# Editing a nanobody against a Metamycoplasmataceae nitroreductase

The starting design is a 125-residue nanobody that sits against a mostly helical patch of a nitroreductase from Metamycoplasmataceae. All structures and binding effects here are computed rather than measured, and could be mistaken.

Target, possibly one domain of the protein: MEFQEVINKRRSIRDFRNTDVANDLITKIVAEAQKSASWANSQPWKVFAIKGEALKRVKIDHLKSSTNNDKRSSDLKSIQRSEWPKYSANNMTIFNKEISNAQISNEEFIRQNQNLFNAPVILLLCIPKNSPAWSILDLGAFSATLMLSAKNYGIDSIHAYEIVKYARPLRQVLNIPDEFDIITGIAIGYKSDSIINNFRSSRIPVKDVLTFIEK

Starting nanobody: QVQLQESGGGLVQPGGSLRLSCAASGLTSSTSIMGWFRQAPGKEREFVAMIIEGLRITDYADSVKGRFTISRDNGKNTVYLQMDSLKPEDTAVYYCAAASTPTLYYPKPEEYDSWGQGTQVTVSS

Folding the sequences together gives this model.
């Protein structure tokens, strides 16, 4: 697939077919993501690929936590919407309006979060405990490269906080070593025909993002 | 409240098949656990199979794996247990059960808050 096509086609997919993603493909995608730059080539990323019977346990436990409205326990602290800077909060408001206009109910979005998108594979993206904020930046680059690599092989993805929202029980179910912080998660698979997958988020004009300083 | 009614039990020869049905009223969520349990005379209820349709997850007791298949028809709000290659040790009263809260402890009967009346399955030559 041409690079421009990958850039244009990669988007968050919120419902997946039950079709498995072969371990060899996952290995290739992670190997390509490893080519991401990092501070002094520190390569802070650690990936746990969760599938099969382990993923079944994760999904059941996550659904329990979600339906009980359990307290968030993610290793990377989330913040309330009101604590976001105005610039970002305004963009998030536009996003919420687009969801409302998409003729896809809020209940459908919530359901897919609760079900971890019906994904056949979950990737937990981790860094060593006590890593500096620069390692989180590097993990972001790794995650973006990973999702673009997946799309090149015709594999869809979503980068979602929901996957790591309940990190304490998640660590227990999977026996994740204490030496790693679970920062974020990516679901991968092949998109379903669900109408929830028709939603596309917009981007603000590039003139509002890019400023030339030439004098 | 969820109300459950089993049907499809009966007498069958070893190697035969039966299909149990469980009609649920008041059950509206695809995220509930629906399960089948069985109880032979003088024994405790034991787990047979479970389904969480919204997660596309099923599981089976080792003793029935490969022989029994659980499925759910949300259009009719009905859960099925297809039982093939039946053995005399499968003789029991079969109960449909529902748990409104998902749990990894779904093989335990105490995790279920609704139960059907049961249907007798007898496997005998």
């Amino acid at each position: 697939m041409e690079f421009q096509e990958v850039i244009n086609k990669r988007r968050s997919i919120r419902d997946f077919r039950n079709t498995d993603v072969a371990n060899d493909l996952i290995t290739k995608i992670v190997a390509e993501a490893q080519k991401s730059a990092s501070w002094a080539n520190s390569q802070p990323w650690k990936v746990f690929a969760i599938k099969g019977e382990a993923l079944k346990r994760v999904k059941i436990d996550h659904l329990k936590s979600s339906t009980n409205n359990d307290k968030r326990s993610s290793d990377l602290k989330s913040i309330q919407r009101s604590e976001w800077p105005k610039y970002s909060a305004n963009n998030m408001t536009i996003f919420n309006k687009e969801i409302s206009n998409a003729q896809i109910s809020n209940e459908e979005f919530i359901r897919q979060n609760q079900n971890l998108f019906n994904a056949p594979v979950i990737l937990l993206l981790c860094i060593p405990k006590n890593s500096p904020a620069w390692s989180i930046l590097d993990l972001g680059a790794f995650s973006a490269t990973l999702m673009l690599s997946a799309k090149n092989y015709g594999i869809d993805s979503i980068h979602a906080y929901e996957i790591v929202k309940y990190a304490r029980p998640l660590r227990q179910v999977l026996n994740i070593p204490d030496e790693f912080d679970i920062i974020t998660g990516i679901a991968i698979g092949y998109k379903s025909d669900s109408i929830i997958n028709n939603f596309r988020s917009s981007r603000i004009p590039v003139k509002d993002v890019l400023t030339f300083i030439e004098k | 409240q969820v109300q459950l009614q089993e049907s499809g039990g009966g007498l069958v020869q070893p190697g035969g098949s039966l299909r149990l049905s469980c009609a649920a009223s008041g059950l509206t969520s695809s995220t509930s656990i629906m399960g089948w349990f069985r109880q032979a005379p003088g024994k405790e209820r034991e787990f047979v199979a479970m389904i969480i349709e919204g997660l596309r997850i099923t599981d089976y007791a080792d003793s029935v794996k490969g022989r029994f298949t659980i499925s759910r028809d949300n259009g009719k709000n009905t859960v099925y247990l297809q039982m093939d290659s039946l053995k005399p040790e499968d003789t029991a009263v079969y109960y449909c059960a529902a748990a409104s809260t998902p749990t990894l402890y779904y093989p335990k009967p105490e995790e279920y808050d609704s139960w059907g009346q049961g249907t007798q399955v007898t496997v005998s030559s």

Numbering runs sequentially along each chain and follows no antibody scheme. The nanobody's I52, L55 and I57 in CDR2, with L104 and Y106 in CDR3, gather around target I60, while T31 in CDR1, L55 and P102 meet target L63. To one side, binder R56 reaches target D15, F16 and N118. Every edit is to the nanobody, and the parent sequence is always the best design so far.

## Trial 1: G54Y + R56Q

G54 grazes target N115 and N118. R56 forms a salt bridge with target D15, hydrogen-bonds to the F16 backbone and rests against N118. If we introduce G54Y + R56Q, we see much looser predicted binding, and no reliable pose. Losing the arginine's reach and charge is a plausible cause, though the two edits cannot be separated.

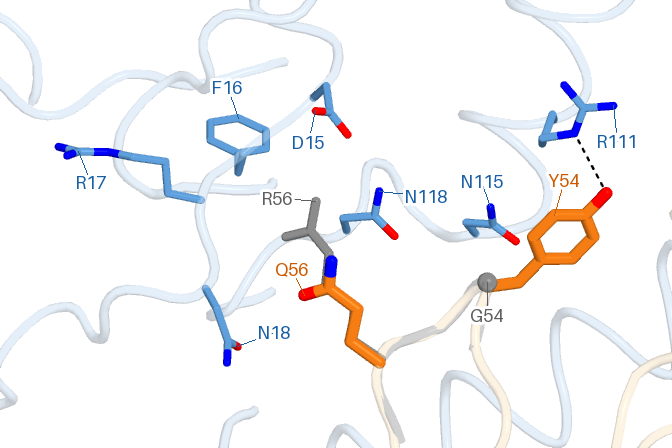
G54Y + R56Q near target D15, F16, N115 and N118, with old side chains gray, new ones orange and target residues blue. In every panel, a dashed line is a polar contact in that particular model; only those that persist from model to model count as bonds in the text.

## Trial 2: G54A + S100R

G54 lies at the fringe of target N115 and N118, and S100 has no stable partner on the target. According to the structural model, this pair increases binding, and it enters the parent sequence. The A54 backbone hydrogen-bonds to target N115, and binder T31 picks up target T67, while R100 makes no lasting contact. Alanine may steady the CDR2 turn, but either edit could be responsible.

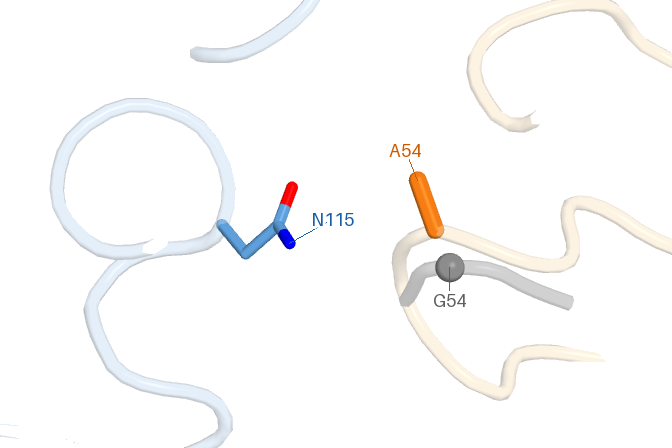
G54A beside target N115.

## Trial 3: A99V

A99, at the base of CDR3, makes no persistent target contact. The A99V variant is likely to bind far less avidly than the parent sequence, and cannot be placed with confidence. Target contacts do not explain this; perhaps the branched side chain disturbs the footing of the loop.

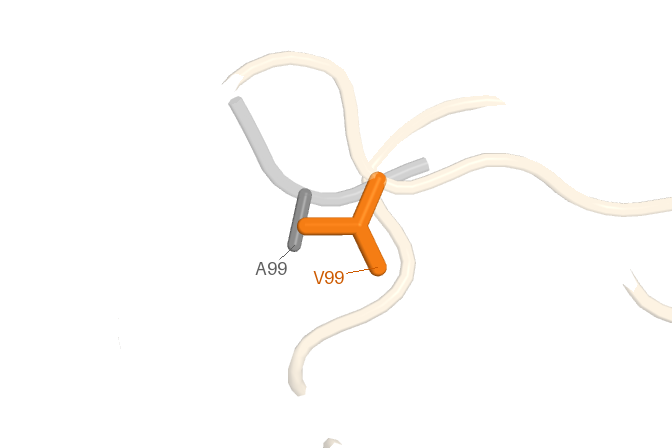
A99V, with no target residue close enough to draw.

## Trial 4: I52M + A54H + R56N

I52 lies on target I60, A54 hydrogen-bonds to N115, and R56 now retains only its contact with N118. With all three edits, we expect much looser binding. No dependable pose emerges, so the cause is uncertain, although reshaping this much of CDR2 could spoil its fit.

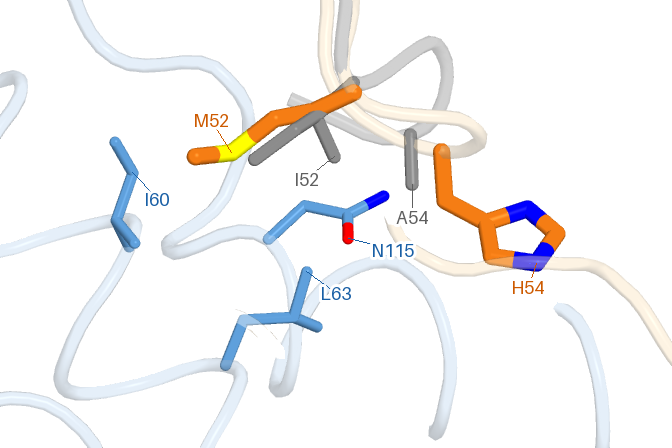
I52M and A54H laid onto the parent's pose, near target I60, L63 and N115.

## Trial 5: T28I + T31S + T101I

T28 has no regular target contact, T31 meets target L63 and T67, and T101 brushes K64 and N68. In the model these edits increase binding, and all three are carried forward. I28 still has no partner, S31 keeps only L63, and I101 lightly touches K64, T67 and N68. Binder I57 also loses a contact with target K59. These contacts offer no clear explanation for the gain.

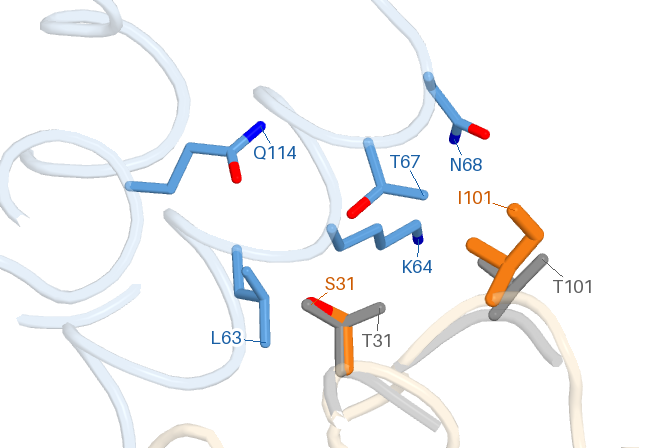
T31S and T101I near target L63, K64, T67 and N68.

## Trial 6: L55M + P102T + L104D

L55 nestles among target K59, I60, L63 and N115, P102 against L63, K64 and T67, and L104 against R57 and I60. This variant is predicted to bind far less avidly than the parent sequence, with no convincing pose. Altering central hydrophobic contacts while removing a proline's restraint probably asks too much of the interface.

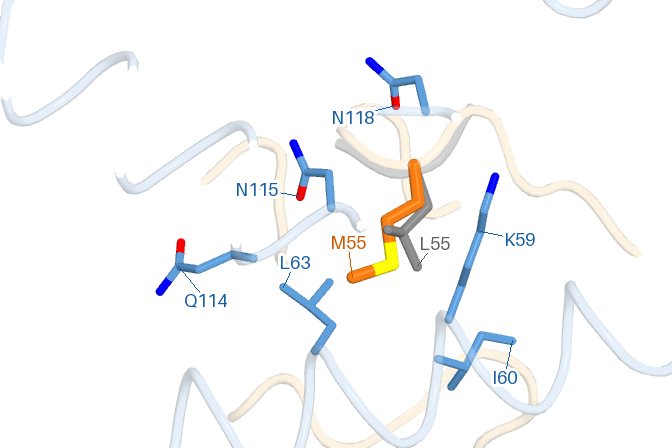
L55M laid onto the parent's pose, among target K59, I60, L63 and N115.

## Trial 7: S31A + L55Y + I57Y

S31 touches target L63, L55 sits by I60 and L63, and I57 covers K56 and I60. If we make these edits, computed binding is much looser. The complex has no settled arrangement, possibly because two tyrosines are too bulky where aliphatic side chains fit.

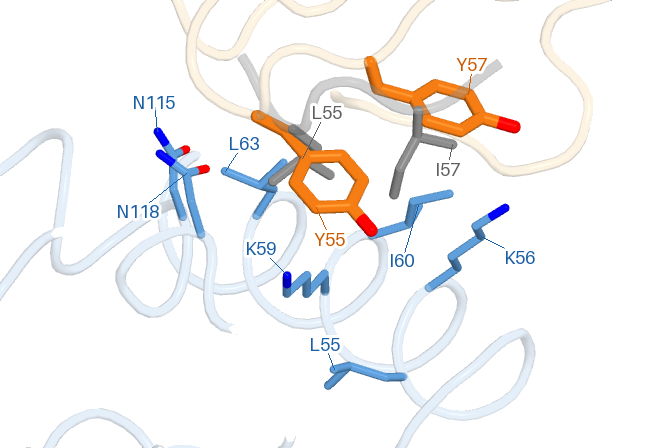
Binder edits L55Y and I57Y near target K56, K59, I60 and L63.

## Trial 8: S31T + L104D

S31 rests on target L63, and L104 on R57 and I60. According to the structural model, S31T + L104D decreases binding. T31 keeps L63 and D104 keeps R57, but both D104 and binder I57 lose target I60. Binder R56 regains its salt bridge to target D15, which is not enough to compensate. The likely cost is putting a carboxylate where leucine covered a nonpolar surface.

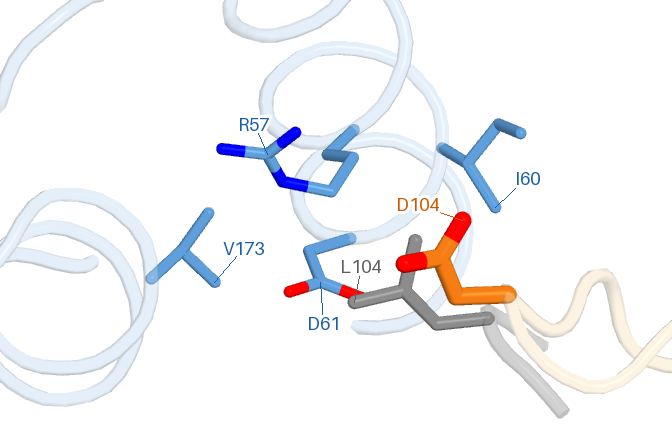
L104D near target R57, I60, D61 and V173.

## Trial 9: S31N + I101V + Y106R

S31 contacts target L63, I101 skims K64, T67 and N68, and Y106 just reaches I60. The variant is expected to bind much less avidly than the parent sequence, and its placement is uncertain. A new charge near target I60 may be unfavorable, but that edit is not tested alone.

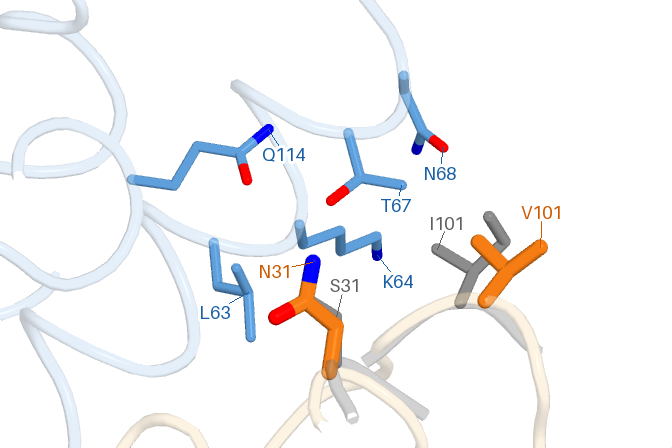
S31N and I101V near target L63, K64, T67 and N68.

## Trial 10: L55E

L55 is surrounded by target K59, I60, L63 and N115. If we introduce L55E, predicted binding becomes far looser, with no credible pose. This single edit isolates the position: burying a carboxylate against I60 and L63 probably costs more than nearby K59 could repay.

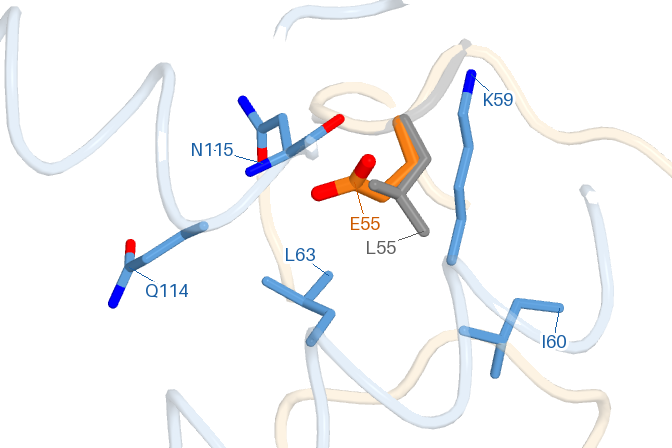
L55E laid onto the parent's pose, among target K59, I60, L63 and N115.

## Trial 11: L55H + I101L + P102I

L55 occupies that same niche, I101 grazes target K64, T67 and N68, and P102 leans on L63, K64 and T67. The model has this combination decreasing binding sharply, and finds no trustworthy pose. A polar ring at 55 and the loss of proline at 102 are both reasonable suspects.

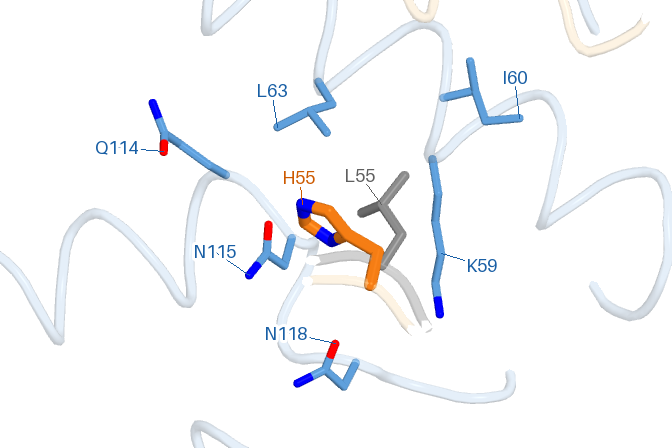
L55H laid onto the parent's pose, near target K59, I60, L63 and N115.

## Trial 12: S31T + A54Y + T103S

S31 meets target L63, the A54 backbone bonds to N115, and T103 is in marginal contact with I60. This variant is likely to bind about as well as the parent sequence, which stays in place. Y54 lies against target L63, R111 and Q114 and hydrogen-bonds to Q114, while T31 and S103 keep the old contacts. There appears to be room at 54, though the new contacts may only offset the lost backbone bond.

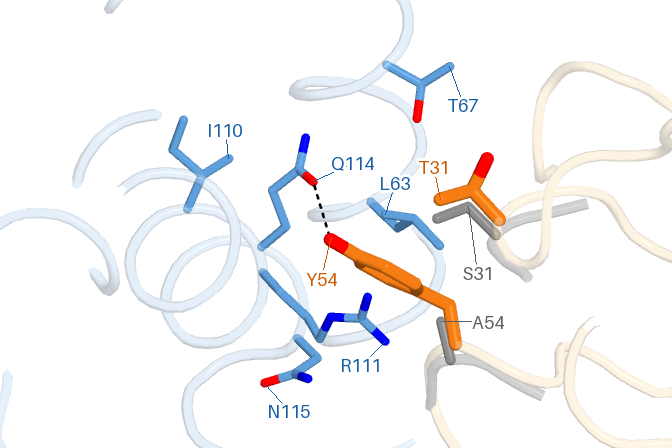
A54Y and S31T near target L63, R111, Q114 and N115.

## Trial 13: A54L

A54 offers its backbone hydrogen bond to target N115. If we introduce A54L, we see tighter predicted binding, and this becomes the parent sequence. L54 fits against target L63, R111, Q114 and N115. It probably extends the buried surface from L63 onto the aliphatic parts of those polar side chains, outweighing the hydrogen bond it gives up.

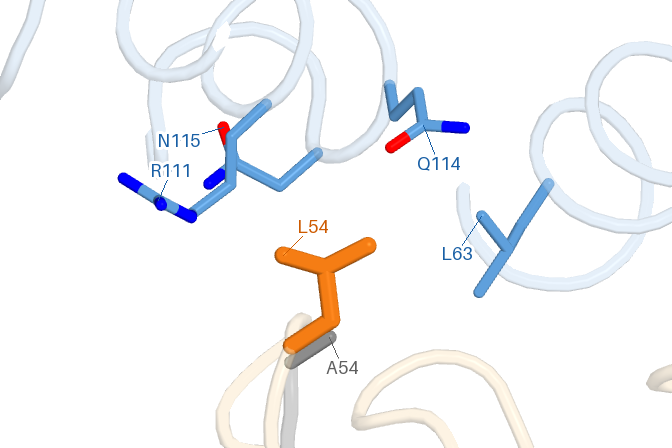
A54L among target L63, R111, Q114 and N115.

## Trial 14: S31G + I52H + R56K

S31, I52 and R56 touch target L63, I60 and N118, respectively. According to the structural model, these edits greatly decrease binding and leave no well-defined pose. Histidine may suit I60 poorly, and lysine keeps arginine's charge without its flat guanidinium group, but the individual effects are unresolved.

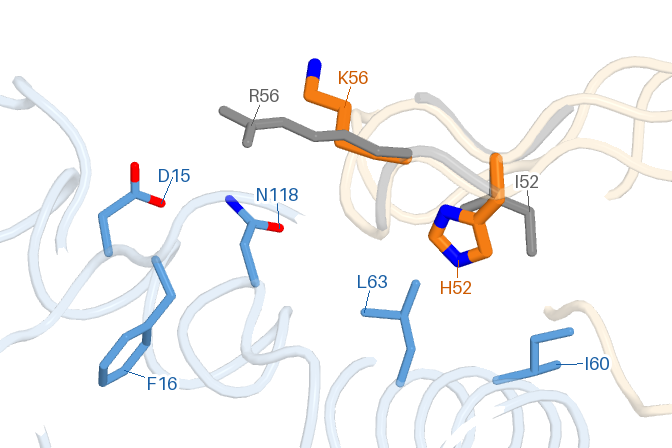
I52H and R56K laid onto the parent's pose, near target D15, F16, I60 and N118.

## Trial 15: L54M + L55A + L104P

L54 and L55 share target L63 and N115, while L55 and L104 share I60. The variant is predicted to bind far less avidly than the parent sequence, and lacks a reliable pose. Alanine could leave a cavity at 55, and proline could bend CDR3 away from the target.

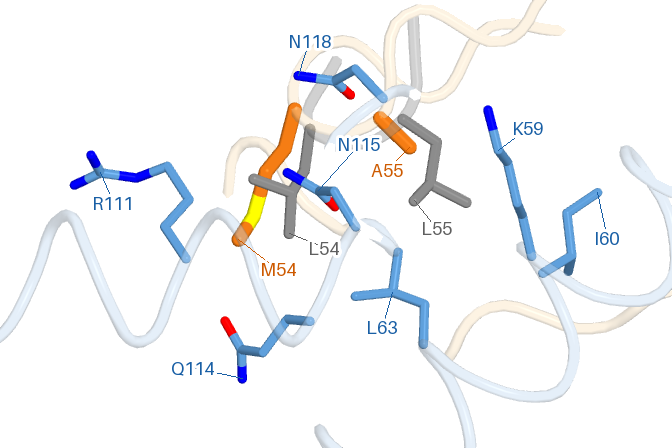
L54M and L55A near target I60, L63, R111 and N115.

## Trial 16: I101F + P102N

In this parent, I101 sits against target T67 and N68, and P102 against L63, K64 and T67. With both edits, we expect much looser binding. F101 holds no stable contact, and N102 keeps L63 and K64 but loses T67. The loop seems to lose its grip on this stretch of helix, through either edit or both.

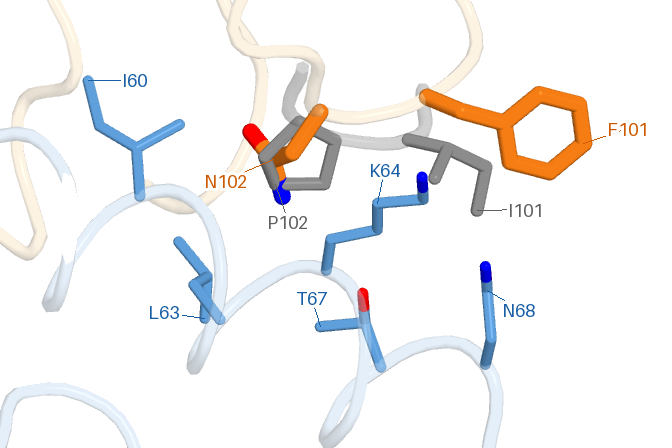
I101F + P102N near target L63, K64, T67 and N68.

## Trial 17: I57W

I57 lies across target K56 and I60. In the model, I57W decreases binding greatly. W57 touches the same residues, so the contacts alone do not account for the loss; the large indole may fit less well than a compact isoleucine.

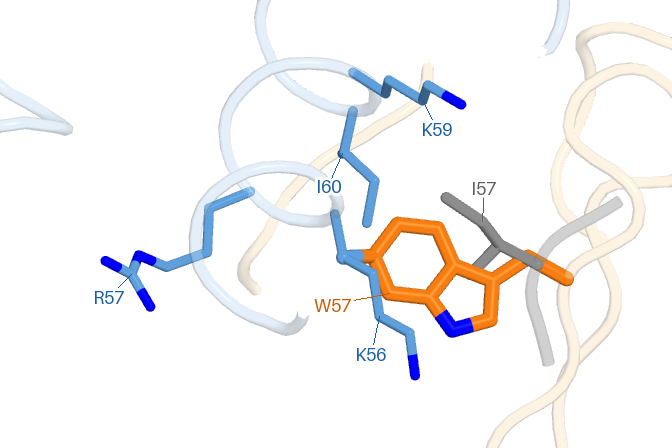
I57W near target K56, R57, K59 and I60.

## The final design and what the target wants

The best design comes from trial 13 and carries T28I + T31S + G54L + S100R + T101I. It is predicted to bind far better than the starting design, with moderate confidence in the modelled interface.

Final nanobody: QVQLQESGGGLVQPGGSLRLSCAASGLISSSSIMGWFRQAPGKEREFVAMIIELLRITDYADSVKGRFTISRDNGKNTVYLQMDSLKPEDTAVYYCAAARIPTLYYPKPEEYDSWGQGTQVTVSS

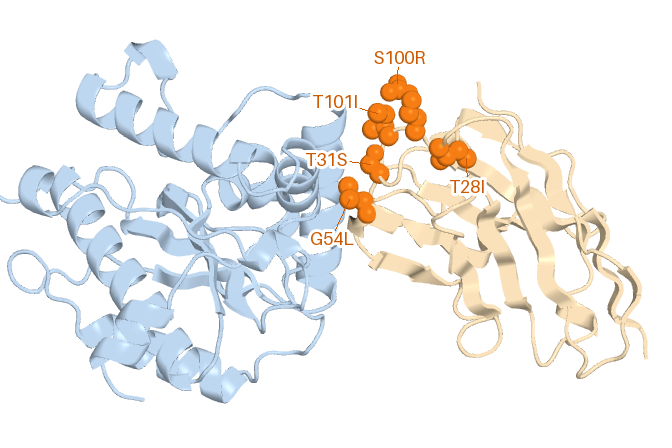
The final complex, with the target pale blue, the binder pale orange and side chains that differ from the start as orange spheres.

The predictions favor a close, nonpolar cover over target I60 and L63, supplied by binder I52, L55, I57, P102, L104 and Y106. Leucine at 54 extends that cover toward target R111 and Q114, and is the only gain traced to a single edit. Around the edge, the favored design has a small S31 on target L63, I101 on T67 and N68, and R56 on N118, although these positions are only ever edited alongside others.

Single edits argue against a negative charge at 55, a bulky tryptophan at 57 and valine in place of the small A99. Less directly, combined edits argue against polar or charged side chains around target I60, and against replacing binder L55, R56 or P102.